The target is a four helix bundle protein from Fulvivirga.

Target sequence: MKKNTPWEDSQIRYALLLEGVNDLIRNTTRLAETYETTNMDFAQLIYENGLYELMKKADQLKTYERSFELMYYSMKGQVEQLKHLREVLQLFLIKDPINIPIN

Starting nanobody (VHH), numbered sequentially like the target: EVQLVESGGGLVQPGGSLRLSCAASGFTFSKYVMSWVRQAPGKGLEWIGRILSNGYIDYNPSLKSLVTISRDNSKNTLYLQMNSLRAEDTATYYCAREHPFGLFTENPLLRMQYWGQGTTVTVSS

In silico complex, binder last:
């Protein structure tokens, strides 16, 4: 069996890390969207069923809404950080094949 | 990416009728609460009403008898029907998407996340 060079092993590790970062971006984006849609669905059910006047605890309803909002924006921020890491990792993959010293 | 474009404004005689349209793009229109707001010349913003994705409508009580809000989710379009128009209905009419995390905010003018540029309605003889 041919053993990978240290260069080939490093490329495999970068590729696996990139795949993991892509997975995190996708899953974190989906979860953020779920917080958004769940909040909207909750509000719609409250108004659709005429429950707002009975559940007139506007501070409590707004408190739940604020909590969902904070989670949403936190996840959006994490996605932006992950996208930056993805850009950096892509440079390492391109750099290594392109910048092998040939002196 | 979110765009709201109002149309249908213009000059109309007192007692006339007018239907405004708001074309939405850049988001899943059917999921969001949409509002109409107007601003008469030299006056502040006045909330007209909102329509939920299921068609439930929450009107400004002072305007409820004057307007009808509807939506066509298949066309990504919000509508405002106005009848028996009066000079005091002269205003710029805006459509707006309500903030997905502001739906329990009691002041309706604080709920708006994205605004159209408005369409002007003039009611004059």
């Amino acid at each position: 069996m041919k053993k990978n060079t240290p260069w080939e092993d490093s490329q495999i590790r970068y590729a696996l890390l990139l795949e993991g970062v892509n997975d995190l971006i996708r899953n974190t984006t989906r979860l953020a969207e779920t917080y958004e849609t769940t909040n909207m669905d909750f509000a719609q059910l409250i108004y659709e069923n005429g429950l707002y006047e009975l559940m007139k605890k506007a501070d409590q309803l707004k408190t739940y809404e604020r909590s969902f909002e904070l989670m949403y924006y936190s996840m959006k921020g994490q996605v932006e950080q992950l996208k930056h890491l993805r850009e950096v990792l892509q440079l390492f993959l391109i750099k290594d094949p392109i910048n092998i010293p040939i002196n | 990416e979110v765009q709201l474009v109002e149309s249908g404004g213009g000059l109309v005689q007192p007692g006339g009728s007018l239907r405004l349209s708001c074309a939405a793009s850049g988001f899943t229109f059917s999921k969001y609460v949409m509002s109409w707001v107007r601003q008469a010349p030299g006056k502040g913003l006045e909330w007209i009403g909102r329509i939920l994705s299921n068609g439930y409508i929450d009107y400004n009580p002072s305007l409820k008898s004057l307007v009808t809000i509807s939506r066509d989710n298949s066309k990504n379009t919000l509508y405002l029907q106005m009848n028996s128009l009066r000079a005091e209905d002269t205003a710029t009419y805006y459509c707006a998407r309500e903030h997905p995390f502001g739906l329990f905010t009691e002041n309706p003018l604080l709920r708006m996340q994205y605004w159209g540029q408005g369409t002007t309605v003039t009611v004059s003889s």

All structures and binding effects here are computed, and none has been checked by experiment.

The first step is E106P in the binder's CDR3, where the glutamate only grazes target Y52. The variant is predicted to bind far worse than the start, and it cannot be placed reliably on the target. So slight a contact hardly explains the loss, and proline may instead distort the loop's backbone.

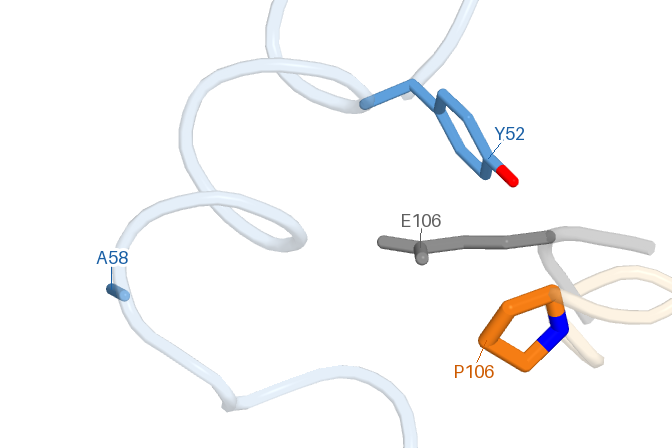
E106P near target Y52 and A58, with the old side chain gray, the new one orange and target residues blue. Dashes in these pictures mark polar contacts in a single prediction; a bond that most other predictions lack is treated as absent in the text.

L52S changes a CDR2 leucine that rests against target Q44 and Y47. Predicted binding is much weaker, and no dependable bound arrangement emerges. A small, polar serine probably cannot cover the surface that leucine buries.

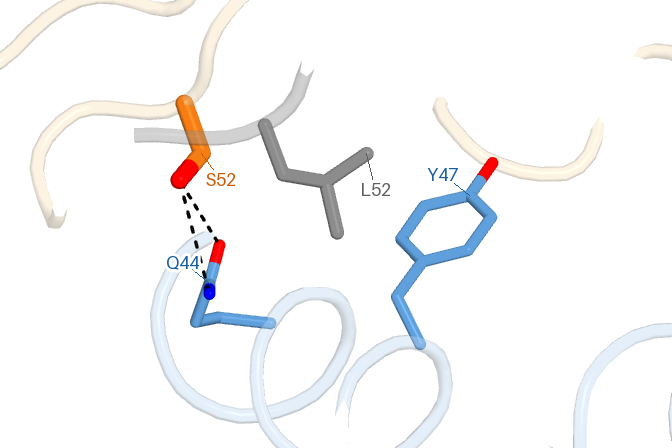
L52S beside target Q44 and Y47.

R50E reverses the charge of a CDR2 arginine that lies against target Y47 and hydrogen bonds to it. The modelled interaction gets far weaker, leaving the binder's position uncertain. The shorter glutamate probably loses these contacts, and its charge may be unwelcome on a target face with several acidic residues.

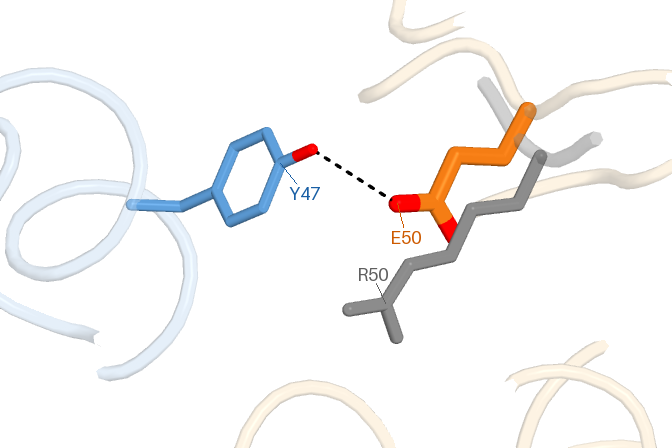
R50E next to target Y47.

In CDR3, F101H replaces a ring nestled among target Y35, E36, N39, F68, E69 and Y72. This variant is expected to be a much weaker binder, and its contacts cannot be assigned with confidence. Histidine is smaller and more polar, which likely suits this partly aromatic pocket poorly.

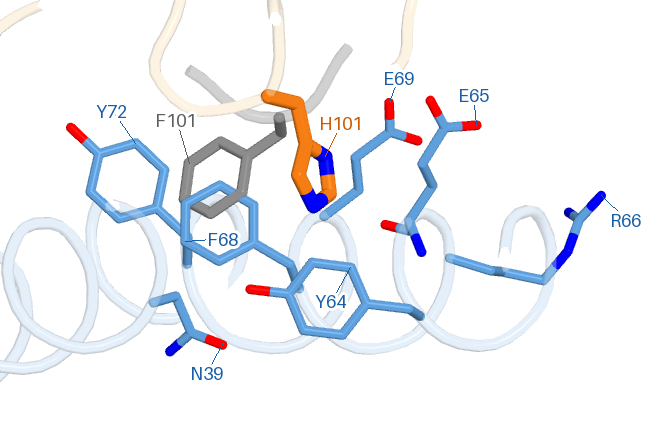
F101H among target residues including N39, F68, E69 and Y72.

Y56R exchanges a CDR2 tyrosine that leans on target Y47. It is predicted to bind worse, so the start remains the best design so far. With no trustworthy model of the complex, the cause is unclear, though a long, charged side chain may be hard to accommodate here.

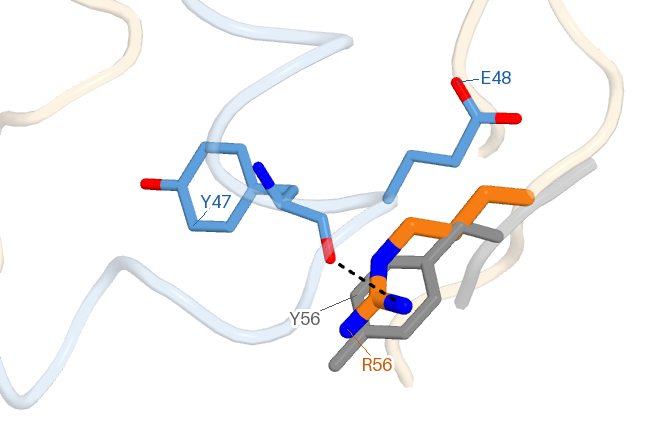
Y56R alongside target Y47 and E48.

G102R adds a side chain to a CDR3 glycine whose backbone hydrogen bonds to target E65. Predicted binding is stronger, and the substitution is carried forward. The arginine keeps that bond and forms a salt bridge with target E69, while binder K31 meets target M40 and the backbone of binder F104 bonds to E65. The gain could come from the new contacts or simply from replacing a flexible glycine and steadying the loop.

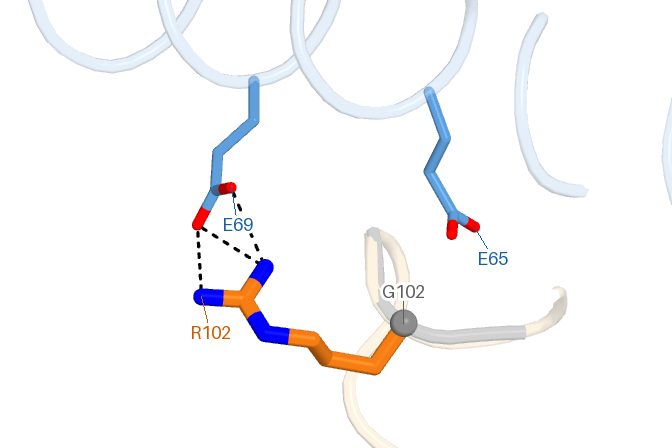
G102R with target E65 and E69.

On this new background, P100Y alters a CDR3 proline that touches target E36 and M40 and makes a backbone hydrogen bond to target N39. The modelled interaction gets weaker, and proline stays. Tyrosine retains those contacts, but binder K31 and Y32 lose touch with M40, V33 gains it, and CDR2 adds hydrogen bonds. These mixed shifts do not clearly explain the result, which may reflect the loss of proline's rigidity.

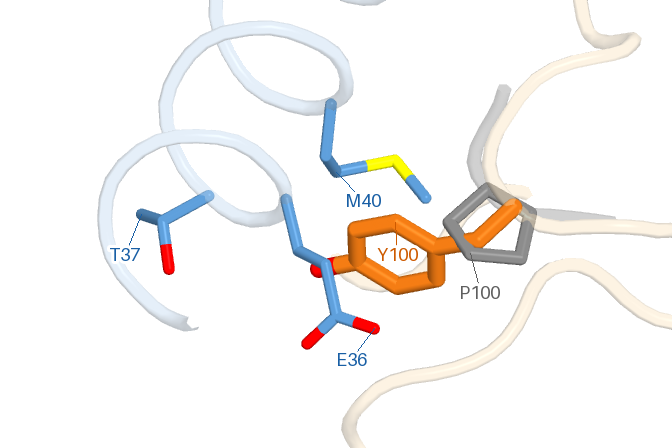
P100Y near target E36, T37 and M40.

L52F puts an aromatic ring in place of the CDR2 leucine lying against target Q44 and Y47. The variant is predicted to bind better and becomes the best design so far. Phenylalanine keeps both partners and also reaches target A43. Binder Y56 gains a hydrogen bond to the Y47 backbone, while binder K31 leaves target M40. Taken with the serine result, this suggests that the site rewards hydrophobic bulk that covers more of the helix.

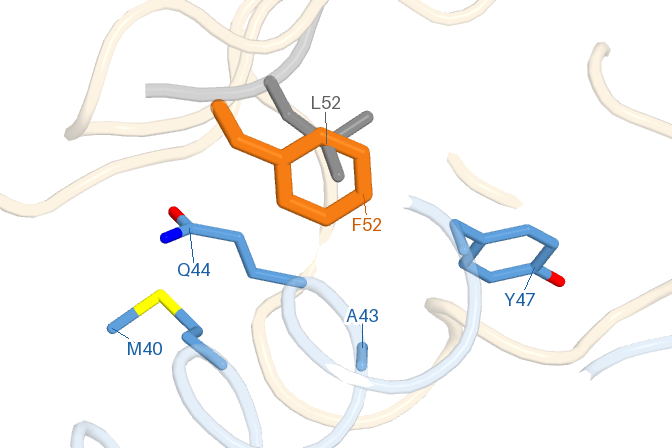
L52F against target M40, A43, Q44 and Y47.

F101M swaps the CDR3 ring held among target Y35, F68, Y72 and their neighbours for a flexible hydrophobic chain. Predicted binding is weaker, so phenylalanine is retained. Methionine touches the same residues. Elsewhere, binder H99 picks up target Y73 and binder Y32 loses its hydrogen bond to target E36. A flat, rigid ring probably fills the pocket more snugly than a chain with the same neighbours.

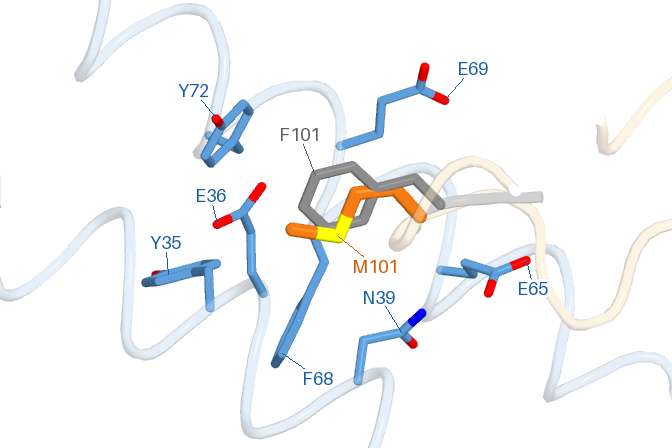
F101M surrounded by target residues including Y35, N39, F68 and Y72.

R102Y replaces the CDR3 arginine that pairs with target E69 and bonds through its backbone to target E65. Predicted binding is about the same, and arginine stays. The salt bridge disappears, the backbone bond persists, and binder K31 comes against target T37. The charge pair therefore seems less important than it looks in the model.

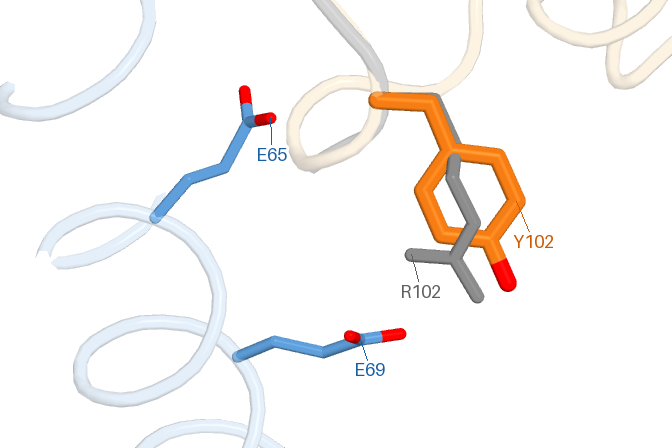
R102Y beside target E65 and E69.

Y56A trims away the CDR2 ring that now contacts target Y47 and E48 and hydrogen bonds to the Y47 backbone. The modelled interaction is essentially unchanged, and the substitution is not adopted. Alanine makes no lasting contact with the target. The tyrosine appears dispensable, so the earlier loss with Y56R more likely reflects something that arginine introduces.

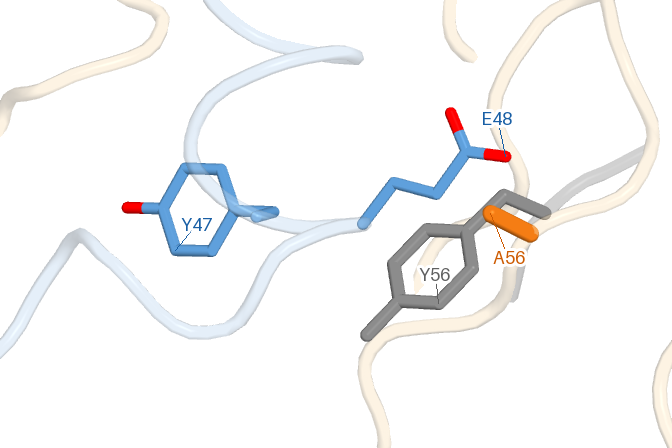
Y56A near target Y47 and E48.

N54T changes a CDR2 asparagine that hydrogen bonds to target Q44 and E48, with its backbone also bonding to Q44. The variant is expected to bind about as well, and asparagine is kept. Threonine still touches Q44 and hydrogen bonds to it, but loses the backbone bond and the link to E48. Those bonds may add little because water can take their place.

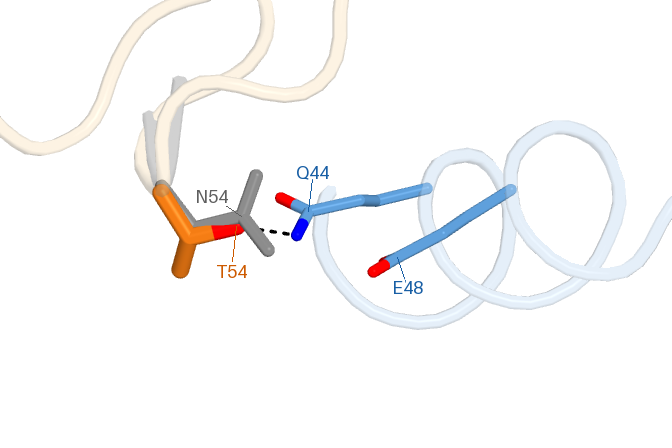
N54T with target Q44 and E48.

T105E puts a negative charge on a CDR3 position that only brushes target E65. Predicted binding holds level, and the best design so far keeps its threonine. The glutamate forms a salt bridge with target K62, but the cost of drawing charged groups out of water may cancel the benefit.

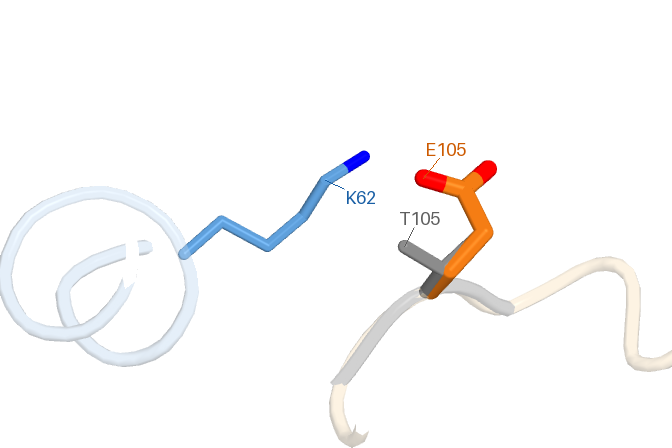
T105E next to target K62.

F101Y adds a hydroxyl to the CDR3 ring in the pocket lined by target Y35, F68 and Y72. The variant is predicted to bind worse and is set aside. Tyrosine touches target E65 but no longer Y35, and binder F104 loses its backbone bond to E65. The hydroxyl probably shifts the ring and disturbs the adjoining loop.

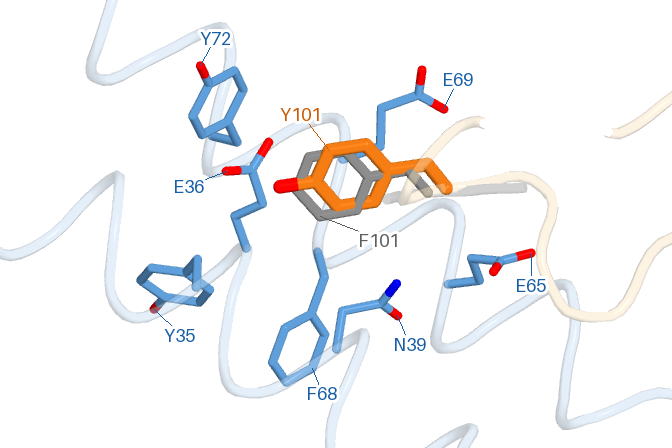
F101Y among target residues including Y35, E65, F68 and Y72.

R102S puts a small, neutral residue in place of the arginine that contacts target E65 and E69. The modelled interaction shows no real change, and arginine again remains. Serine preserves only the backbone bond to E65. Since arginine, tyrosine and serine fare alike, the earlier gain at this position probably owes more to removing glycine than to the salt bridge.

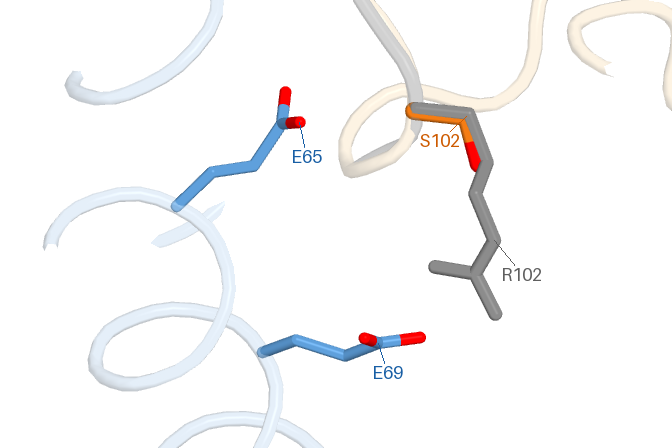
R102S alongside target E65 and E69.

In CDR1, Y32F removes the hydroxyl from a tyrosine that hydrogen bonds to target E36 and rests on target M40. Predicted binding is much as before, so the substitution is not carried forward. The ring stays on M40, the bond is lost, and binder K31 reaches target T37. The hydroxyl seems to contribute little.

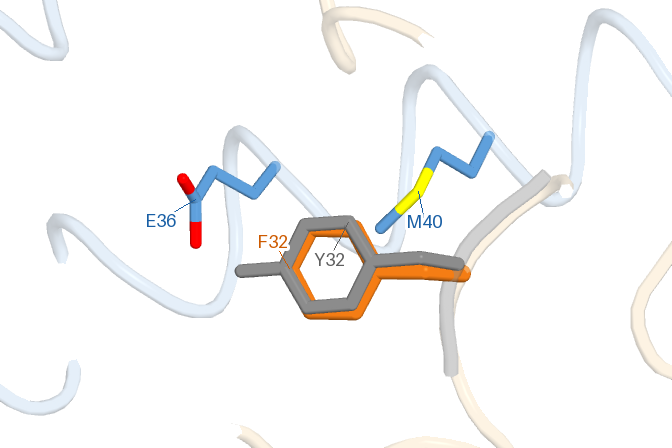
Y32F near target E36 and M40.

Y32W enlarges that same tyrosine, with its bond to target E36 and its contact with target M40. This variant is expected to be a stronger binder, and it is kept. Tryptophan gives up the hydrogen bond but lies against both E36 and M40, and binder V33 now touches M40 too. Broader coverage of the helix is the likely benefit, which fits the neutral result for phenylalanine.

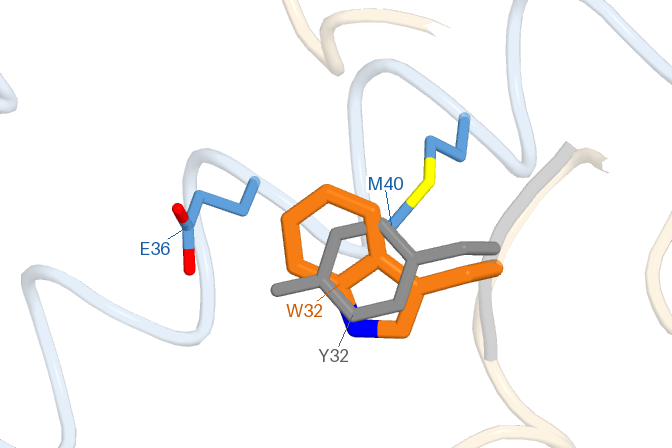
Y32W beside target E36 and M40.

The best design overall combines Y32W, L52F and G102R. It is predicted to bind far better than the start, although confidence in its modelled interface is only moderate.

Final sequence: EVQLVESGGGLVQPGGSLRLSCAASGFTFSKWVMSWVRQAPGKGLEWIGRIFSNGYIDYNPSLKSLVTISRDNSKNTLYLQMNSLRAEDTATYYCAREHPFRLFTENPLLRMQYWGQGTTVTVSS

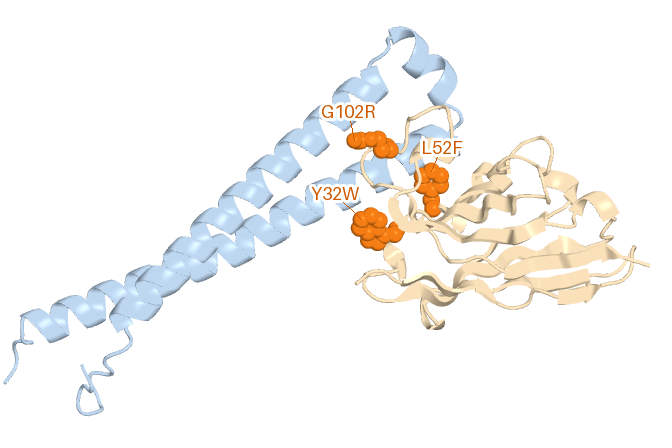
The whole final complex, with the target pale blue, the binder pale orange and the side chains changed by Y32W, L52F and G102R as orange spheres.

The predictions favor a binder that covers this target's helices with well-fitted hydrophobic side chains. Binder position 101 does best with phenylalanine in the pocket by target Y35, F68 and Y72. Position 52 prefers phenylalanine over target A43, Q44 and Y47, and position 32 prefers tryptophan against target E36 and M40. Binder L103 and F104 also pack into the site and bond through their backbones to target E65, though no step tests them.

Loop shape appears to matter as well. The models favor keeping proline at binder position 100 and having a side chain at 102, where arginine, tyrosine and serine serve about equally. Individual polar contacts count for less: those lost at 32, 54 and 56, or added at 105, leave predicted binding much the same.

The changes to avoid in the binder are histidine, methionine or tyrosine at 101, serine at 52, glutamate in place of R50, arginine at 56, tyrosine at 100 and proline at 106, each of which weakens predicted binding.